# A nanobody against a DUF5666 domain, substitution by substitution

The target was a DUF5666 domain-containing protein from an Armatimonadota bacterium, and the binder a 113-residue nanobody. All structures and binding effects described here were computed, not measured.

Target sequence: MLRKWLWLGVLAVATSAFAQTYTVQGSAGWGTAVNENGKPGFFRYEVKKIINNDTQKVALQGFFHFTAVNREERTEATVSLVKLTAYGQRITENEKVAEFKGLAVLSVVSPRGGKRVRGEVTVVVKDNRAPNVQEGAPDEILVRFVAGDSTKPFVFKGKVVRGDIVIFERHFPR

Starting nanobody: QVQLVESGGGLVQPGRSLRLSCAASGYTFSFLYMAWYRQAPGKQRELVASILPDGSTNYADSVKGRFTISRDNGKNTVYLQMNSLKPEDTAVYYCNVLLGDYWGQGTQVTVSS

Predicted complex (target, then binder):
């Protein structure tokens, strides 16, 4: 079995090497959120911060895709992460929240044509709903994109009506 | 390099009010999540209140209805209005910015008759 063999293989390999210890903090999600105006946003992402506990070096990895639809304006706006540049999270008894930032592209398609612009995205997600909780607040997503020195950001804030958001931390043993 | 500076703490009698301020400098583009924590002597640091840029808030049960968090996005500043203070609110209050995990040095609040 791969995990049992991995433990046995790690004992065979890891007893011959002092494997570094790592902390992985991250968030993943998929689904549909709805803003206060009833407009949908579709998201899929996985982002991670990998911390080498021995050297304190950090690696950031992931992807993020978000599409907002406005049927009245016949407009579709997609934010796609190009490079994750920062990630942070807080897990407490009362709150699971993550914020991440990166270089991104906003693509807008409308009856007047398409446009693509480079900028920076910042995303906040809240993991409010435990797997077996029938009650409680839904998961939340906030997406903010700013192009260059623009003063008018693209913003979507919604509650997840389908799908899930997970915020996690994992420690790899020595 | 982000620096957080808390102010507004002090010694007050029960039932009085204080307003805490936290100014962030060195990272001005987009702090989307900001919070107040507190730590009483001999206890763990606990979340008091948090706020998003649109004014969405979260509060610890022990302070709901008495404390109000607010923010000024133009100044990268978060506030904590503390009304009807109780001896149990005695703690060092810390400002936090989630992204980057920045903390201030704290401001002491003491509620004593």
């Amino acid at each position: 079995m791969l995990r049992k063999w991995l433990w046995l293989g790690v004992l065979a390999v890891a007893t011959s090497a002092f494997a570094q210890t790592y902390t992985v903090q991250g968030s993943a999600g998929w689904g549909t959120a709805v803003n206060e105006n009833g407009k949908p946003g579709f998201f899929r992402y996985e982002v991670k911060k990998i911390i080498n506990n021995d050297t304190q070096k950090v690696a950031l990895q992931g992807f993020f895709h978000f599409t907002a639809v406005n049927r009245e304006e016949r407009t579709e706006a997609t934010v796609s992460l190009v490079k994750l540049t920062a990630y942070g999270q807080r897990i407490t008894e009362n709150e699971k929240v993550a914020e991440f930032k990166g270089l991104a592209v906003l693509s807008v398609v409308s009856p007047r044509g398409g446009k693509r612009v480079r900028g920076e995205v910042t995303v906040v997600v809240k993991d409010n709903r435990a797997p077996n909780v029938q009650e409680g607040a839904p998961d939340e997503i906030l997406v903010r994109f700013v192009a260059g020195d623009s003063t008018k950001p693209f913003v979507f804030k919604g509650k997840v009506v389908r799908g899930d958001i997970v915020i996690f931390e994992r420690h790899f043993p020595r | 390099q982000v620096q957080l500076v808390e102010s507004g703490g002090g010694l007050v009698q029960p039932g009085r009010s204080l307003r805490l301020s936290c100014a962030a400098s060195g990272y001005t583009f987009s702090f989307l999540y900001m919070a107040w924590y507190r730590q009483a002597p001999g206890k763990q640091r606990e979340l008091v209140a948090s706020i998003l840029p649109d004014g969405s808030t979260n509060y610890a049960d022990s302070v709901k209805g008495r404390f109000t968090i607010s923010r000024d996005n133009g100044k990268n500043t978060v506030y904590l209005q503390m009304n009807s203070l109780k001896p149990e609110d005695t703690a060092v209050y810390y400002c936090n910015v989630l992204l980057g995990d920045y903390w201030g040095q704290g401001t002491q609040v003491t509620v004593s008759s």

Residues are numbered sequentially along each chain, not by an antibody scheme.

The nanobody sat against a face of target strands. In CDR1, Leu32 packed on the target's Glu99, Thr122 and Val124, and Tyr33 hydrogen-bonded to Glu95. In CDR2, Asp54 formed a salt bridge with the target's Lys157. CDR3 laid Leu98 and Leu99 across the strands, while Asn96, Asp101 and the framework's Tyr37 converged on the target's Arg90.

Each candidate carried substitutions in the nanobody and was compared with the incumbent, the best design up to that point.

## 1. P53S

P53S was predicted to strengthen binding. Serine, like proline, only grazed the target's Leu142, but the binder's Leu52 now packed on Leu142 and its Leu98 on Glu99. Removing the rigid proline may have let CDR2 settle. This candidate became the incumbent.

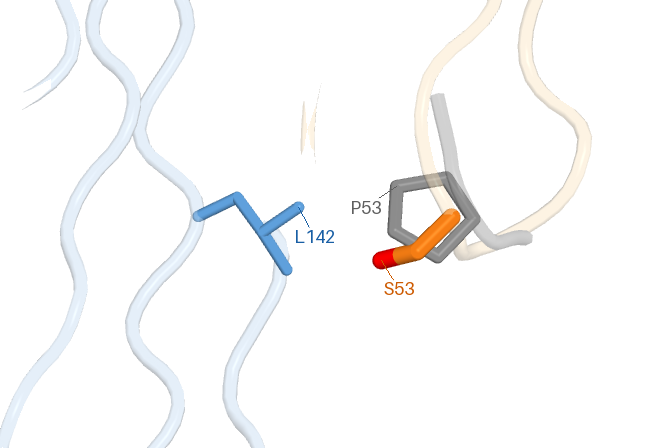
P53S near the target's Leu142, with the old side chain gray, the new one orange and target residues blue. Only one of the repeated predictions is pictured each time, with dashes for its possible hydrogen bonds; a bond that most other predictions lack is treated as absent in the text.

## 2. S30T

The S30T variant was expected to bind about as well as the incumbent. Ser30 had no stable contact in that design, and threonine merely brushed the target's Arg144, so its extra methyl apparently added little. Serine stayed.

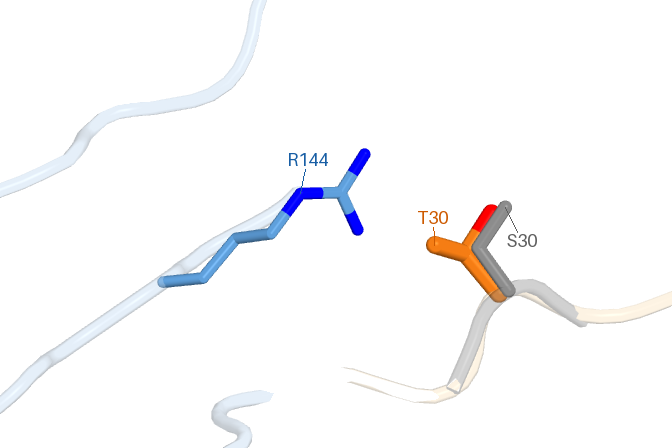
S30T beside the target's Arg144.

## 3. N96T and L99Q

With N96T and L99Q, predicted recognition deteriorated sharply, and the pair was dropped. Asn96 had lightly touched the target's Arg90, and Leu99 had packed on Ala86, Tyr87, Glu99 and Lys101. The variant had no reliable pose. A polar amide may suit that patch poorly, but neither substitution was isolated.

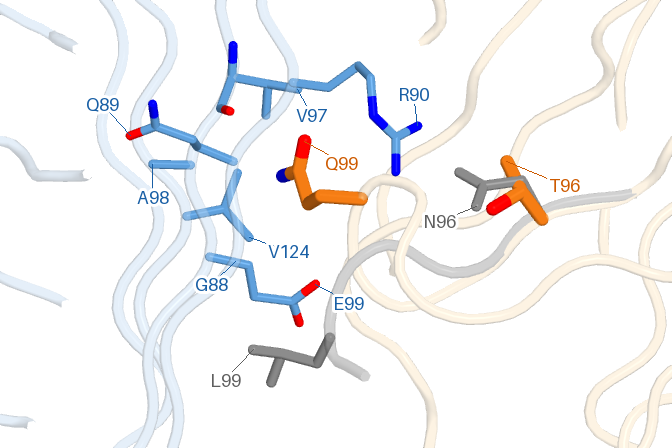
L99Q and N96T, laid onto the earlier pose, near the target's Gln89, Arg90 and Glu99.

## 4. Y33R

Per the model, Y33R greatly impaired recognition. Tyr33 had hydrogen-bonded to the target's Glu95 and packed against it and Val97, whereas the arginine variant could not be placed with confidence. Although arginine can pair with glutamate, it probably could not replace the ring's packing. Tyrosine was kept.

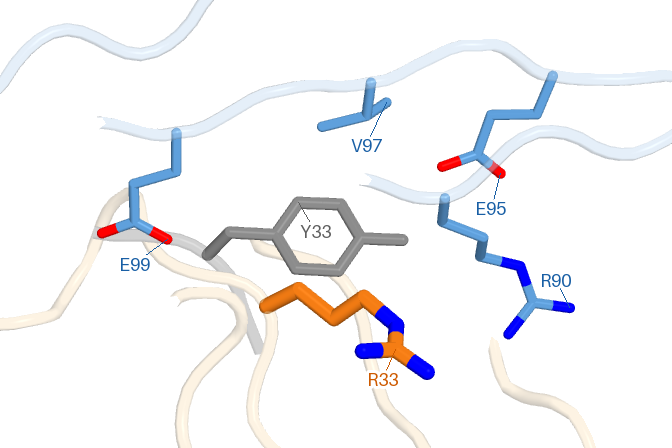
Y33R with the target's Arg90, Glu95 and Val97.

## 5. L32Y

For L32Y, computed binding was far lower, and the incumbent stood. Leu32 had nestled among the target's Thr122, Val124, Leu142 and Arg144, with a backbone hydrogen bond to Glu99. Tyrosine gave no dependable pose, perhaps because its ring was too large for the space.

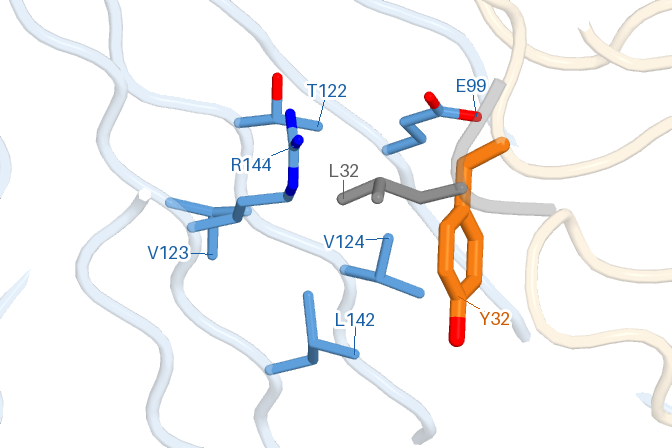
L32Y among the target's Thr122, Val124, Leu142 and Arg144.

## 6. S53Y and D101Q

S53Y with D101Q severely weakened predicted binding, and both were discarded. Ser53 had only skimmed the target's Leu142, while Asp101 had formed a salt bridge with Arg90. No convincing pose emerged, so added bulk, lost charge or both could have been responsible.

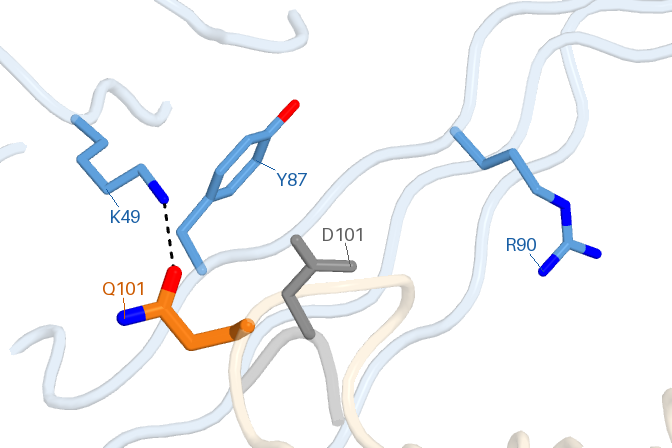
D101Q near the target's Tyr87 and Arg90.

## 7. Y33R and L98I

The Y33R and L98I variant was predicted to bind far less avidly than the incumbent, and was set aside. Its pose was uncertain. Tyr33 had held the target's Glu95, and Leu98 had covered Gly88 to Arg90 and Val97 to Glu99. Since Y33R alone had fared badly, little could be learned about isoleucine.

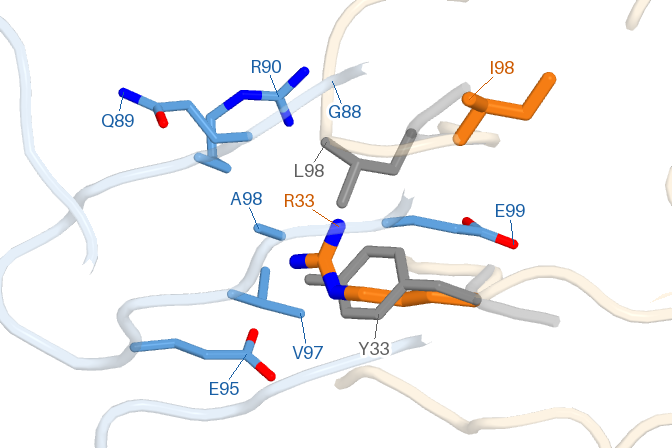
L98I and Y33R, overlaid on the earlier pose, with the target's Arg90, Glu95 and Val97.

## 8. N96E

Predicted recognition fell steeply with N96E, so asparagine remained. Asn96 had lain at the edge of the target's Arg90, seemingly a good place for an acid, yet the glutamate variant had no trustworthy pose. The contacts did not explain this.

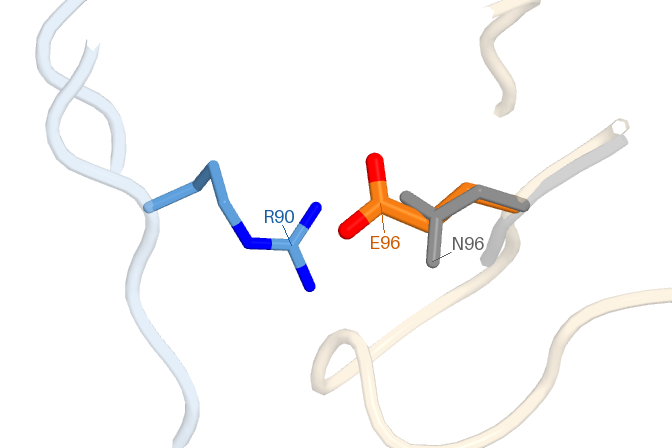
N96E, laid onto the earlier pose, beside the target's Arg90.

## 9. L32I and D54G

Per the model, L32I with D54G probably enhanced recognition. Ile32 kept leucine's packing partners but lost the backbone hydrogen bond to the target's Glu99. Gly54 replaced the salt bridge to Lys157 with a backbone hydrogen bond.

The binder's Ser56 switched from Lys157 to Glu140, Asn58 bonded to the backbone of Asn94, and Ser30 made a backbone bond to Arg144, although Leu52 left Leu142. Glycine's flexibility may have allowed the rearrangement, but this pair alone could not show that. Both substitutions entered the incumbent.

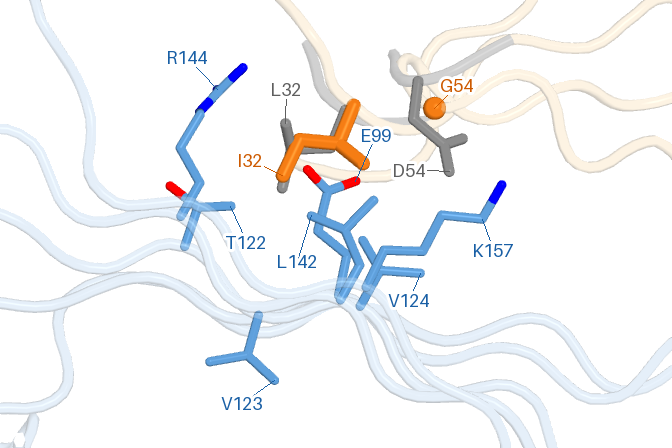
L32I and D54G with the target's Val124, Leu142, Arg144 and Lys157.

## 10. S50L and L99M

For S50L with L99M, modelled binding was much lower, and neither was retained. Ser50 had hydrogen-bonded to the target's Glu95, which a leucine side chain cannot do, and methionine altered the well-packed position 99. Without a credible pose, their effects could not be separated.

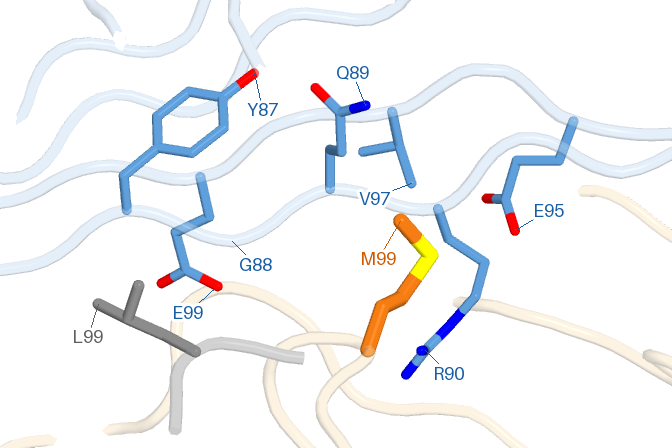
L99M, overlaid on the earlier pose, near the target's Tyr87, Gly88 and Glu99.

## 11. S30T

S30T, on this newer incumbent, was predicted to weaken binding. Ser30 now had a backbone hydrogen bond to the target's Arg144, whereas Thr30 made no lasting contact, though Leu52 regained Leu142. Unlike in candidate 2, there was a bond to lose, which may explain the difference. Serine stayed.

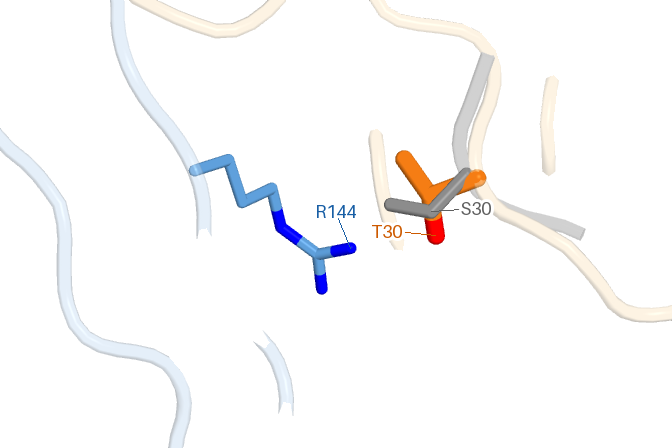
S30T and the target's Arg144.

## 12. I32L

The I32L variant was predicted to bind more avidly, and became the incumbent. Both isomers packed on the target's Thr122, Val124, Leu142 and Arg144, so any advantage presumably lay in finer shape. With leucine restored, this design differed from candidate 1 only by D54G, which credited the gain in candidate 9 to glycine.

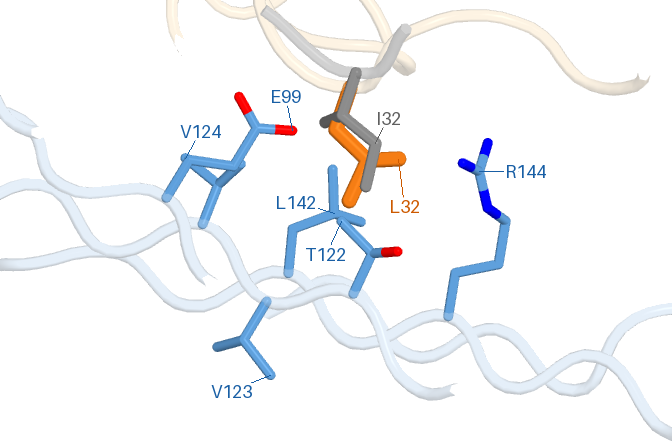
I32L among the target's Thr122, Val124, Leu142 and Arg144.

## 13. L99Y

With L99Y, recognition was expected to deteriorate markedly. Leu99 had packed on the target's Ala86, Tyr87, Glu99, Phe100 and Lys101, and made a backbone hydrogen bond to Glu99. Tyr99 kept only Ala86 and Lys101, suggesting that the ring could not seat itself as closely. Leucine was kept.

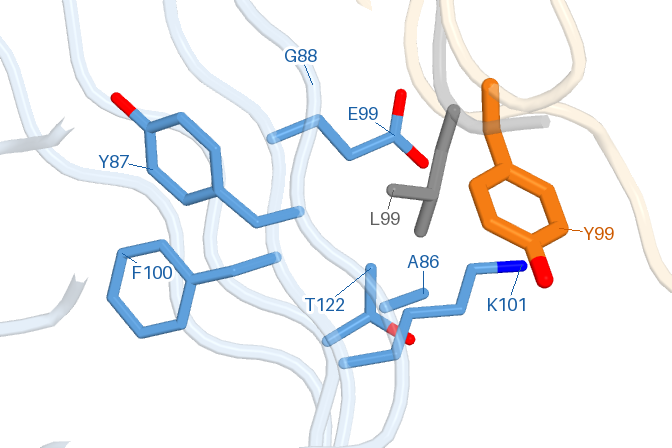
L99Y against the target's Ala86, Tyr87, Glu99 and Lys101.

## 14. L32P and L99F

Per the model, L32P with L99F badly impaired recognition, and the incumbent stood. Both leucines had been well packed, around the target's Val124 and Tyr87 respectively, and the variant had no reliable pose. Proline constrains the backbone and phenylalanine adds a ring, so either could have disturbed the fit.

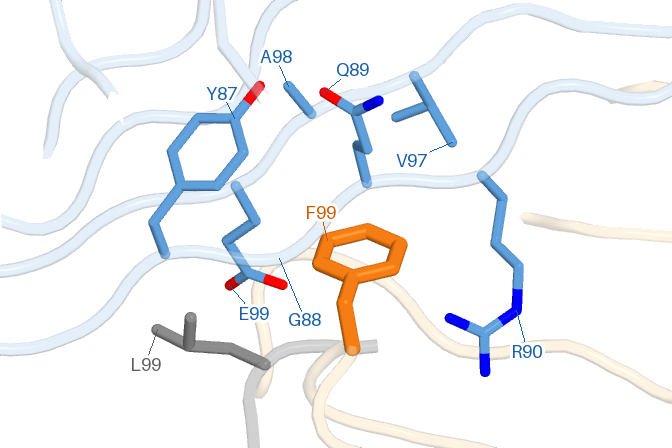
L99F, laid onto the earlier pose, near the target's Tyr87, Gly88 and Glu99.

## 15. N58K and N96Y

For N58K with N96Y, predicted binding was lower, and the pair was dropped. Lys58 packed on the target's Asn94 and Glu95 but lost asparagine's hydrogen bond to the Asn94 backbone. Tyr96 pressed on Arg90, while the binder lost Asp101's salt bridge and Leu99's backbone bond. The new packing apparently did not repay these polar losses.

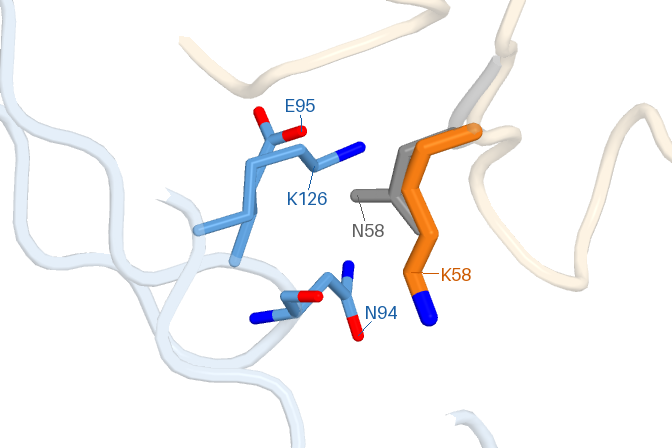
N58K beside the target's Asn94 and Glu95.

## 16. F29D and S30T

F29D with S30T strengthened predicted binding, and both were carried forward. Phe29 had packed on the target's Val146, whereas Asp29 formed a salt bridge with Arg144. Thr30 only brushed that arginine, giving up serine's backbone bond. Since S30T had not helped earlier, the new charge pair was the likelier cause, though F29D was never tried alone.

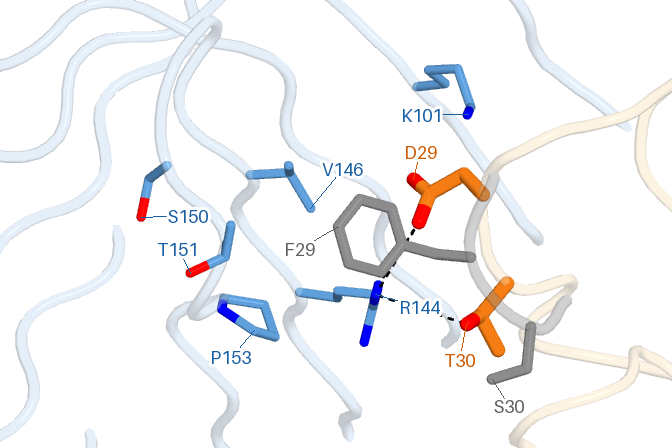
F29D and S30T near the target's Lys101, Arg144 and Val146.

## 17. D101Q

The D101Q variant was expected to bind far less avidly than the incumbent. Glutamine traded the salt bridge with the target's Arg90 for a hydrogen bond to the Gln89 backbone. Leu52 gained Leu142, but Leu32 lost it, and Gly54 released Lys157. The negative charge seemed to anchor the wider interface, and aspartate stayed.

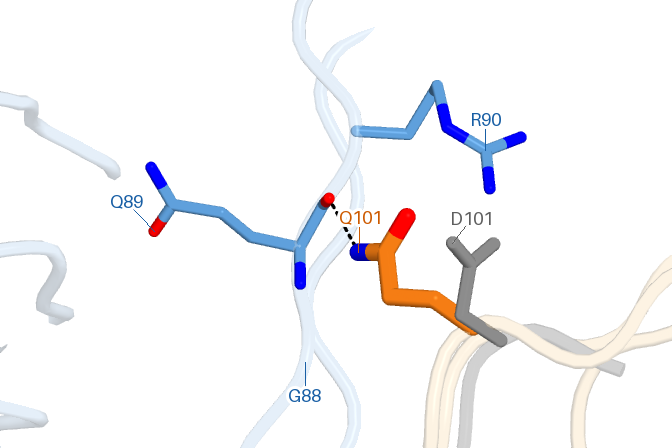
D101Q with the target's Gln89 and Arg90.

## 18. L52E and T57D

With L52E and T57D, predicted recognition deteriorated greatly, and neither was adopted. Leu52 had packed on the target's Val124 and Lys126. Glu52 formed salt bridges with Lys126 and Lys157 but sat near the like-charged Glu140, and Asp57 lost threonine's faint contact with Lys126.

The binder's Gly54, Ser56 and Asn58 lost their bonds to Lys157, Glu140 and Asn94. New links from Asp29 to Lys101, Leu32 to Glu99 and Ser56 to Lys157 apparently could not compensate.

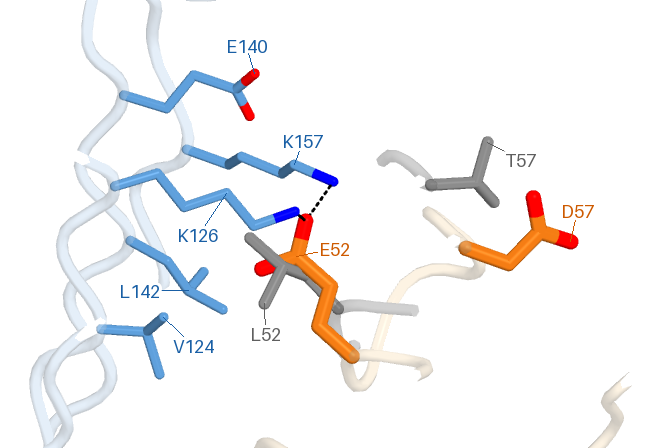
L52E and T57D with the target's Val124, Lys126, Glu140 and Lys157.

## What the predictions favored

The best design was candidate 16, carrying F29D, S30T, P53S and D54G. Its interface was modelled with confidence, and it was predicted to bind far better than the start.

Final nanobody: QVQLVESGGGLVQPGRSLRLSCAASGYTDTFLYMAWYRQAPGKQRELVASILSGGSTNYADSVKGRFTISRDNGKNTVYLQMNSLKPEDTAVYYCNVLLGDYWGQGTQVTVSS

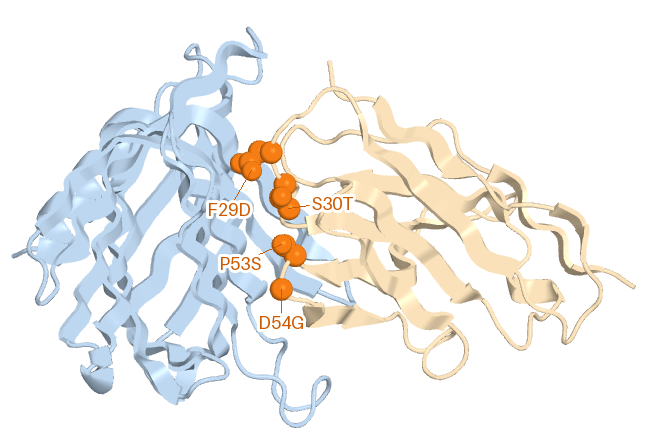
The final complex, with the target pale blue, the binder pale orange and side chains that differ from the start as orange spheres.

The predictions favored leucine at binder position 32, against the target's Thr122, Val124 and Leu142, and at 99, against Ala86, Tyr87 and Glu99 to Lys101. Leu52 and Leu98 supplied further packing, although neither was varied alone. The target's Glu95 was well served by Tyr33 and Ser50, and its Arg90 by Asp101, supported by Tyr37 and Asn96. An acid at 29 appeared to suit Arg144, while Ser53 and Gly54 seemed to help CDR2 fit along Lys157, Glu140 and Asn94.

The predictions disfavored tyrosine at 32 or 99, arginine at 33 and loss of the charge at 101. Nearby positive charge did not by itself justify an acid: variants with glutamate at 96, or with acids at both 52 and 57, fared far worse.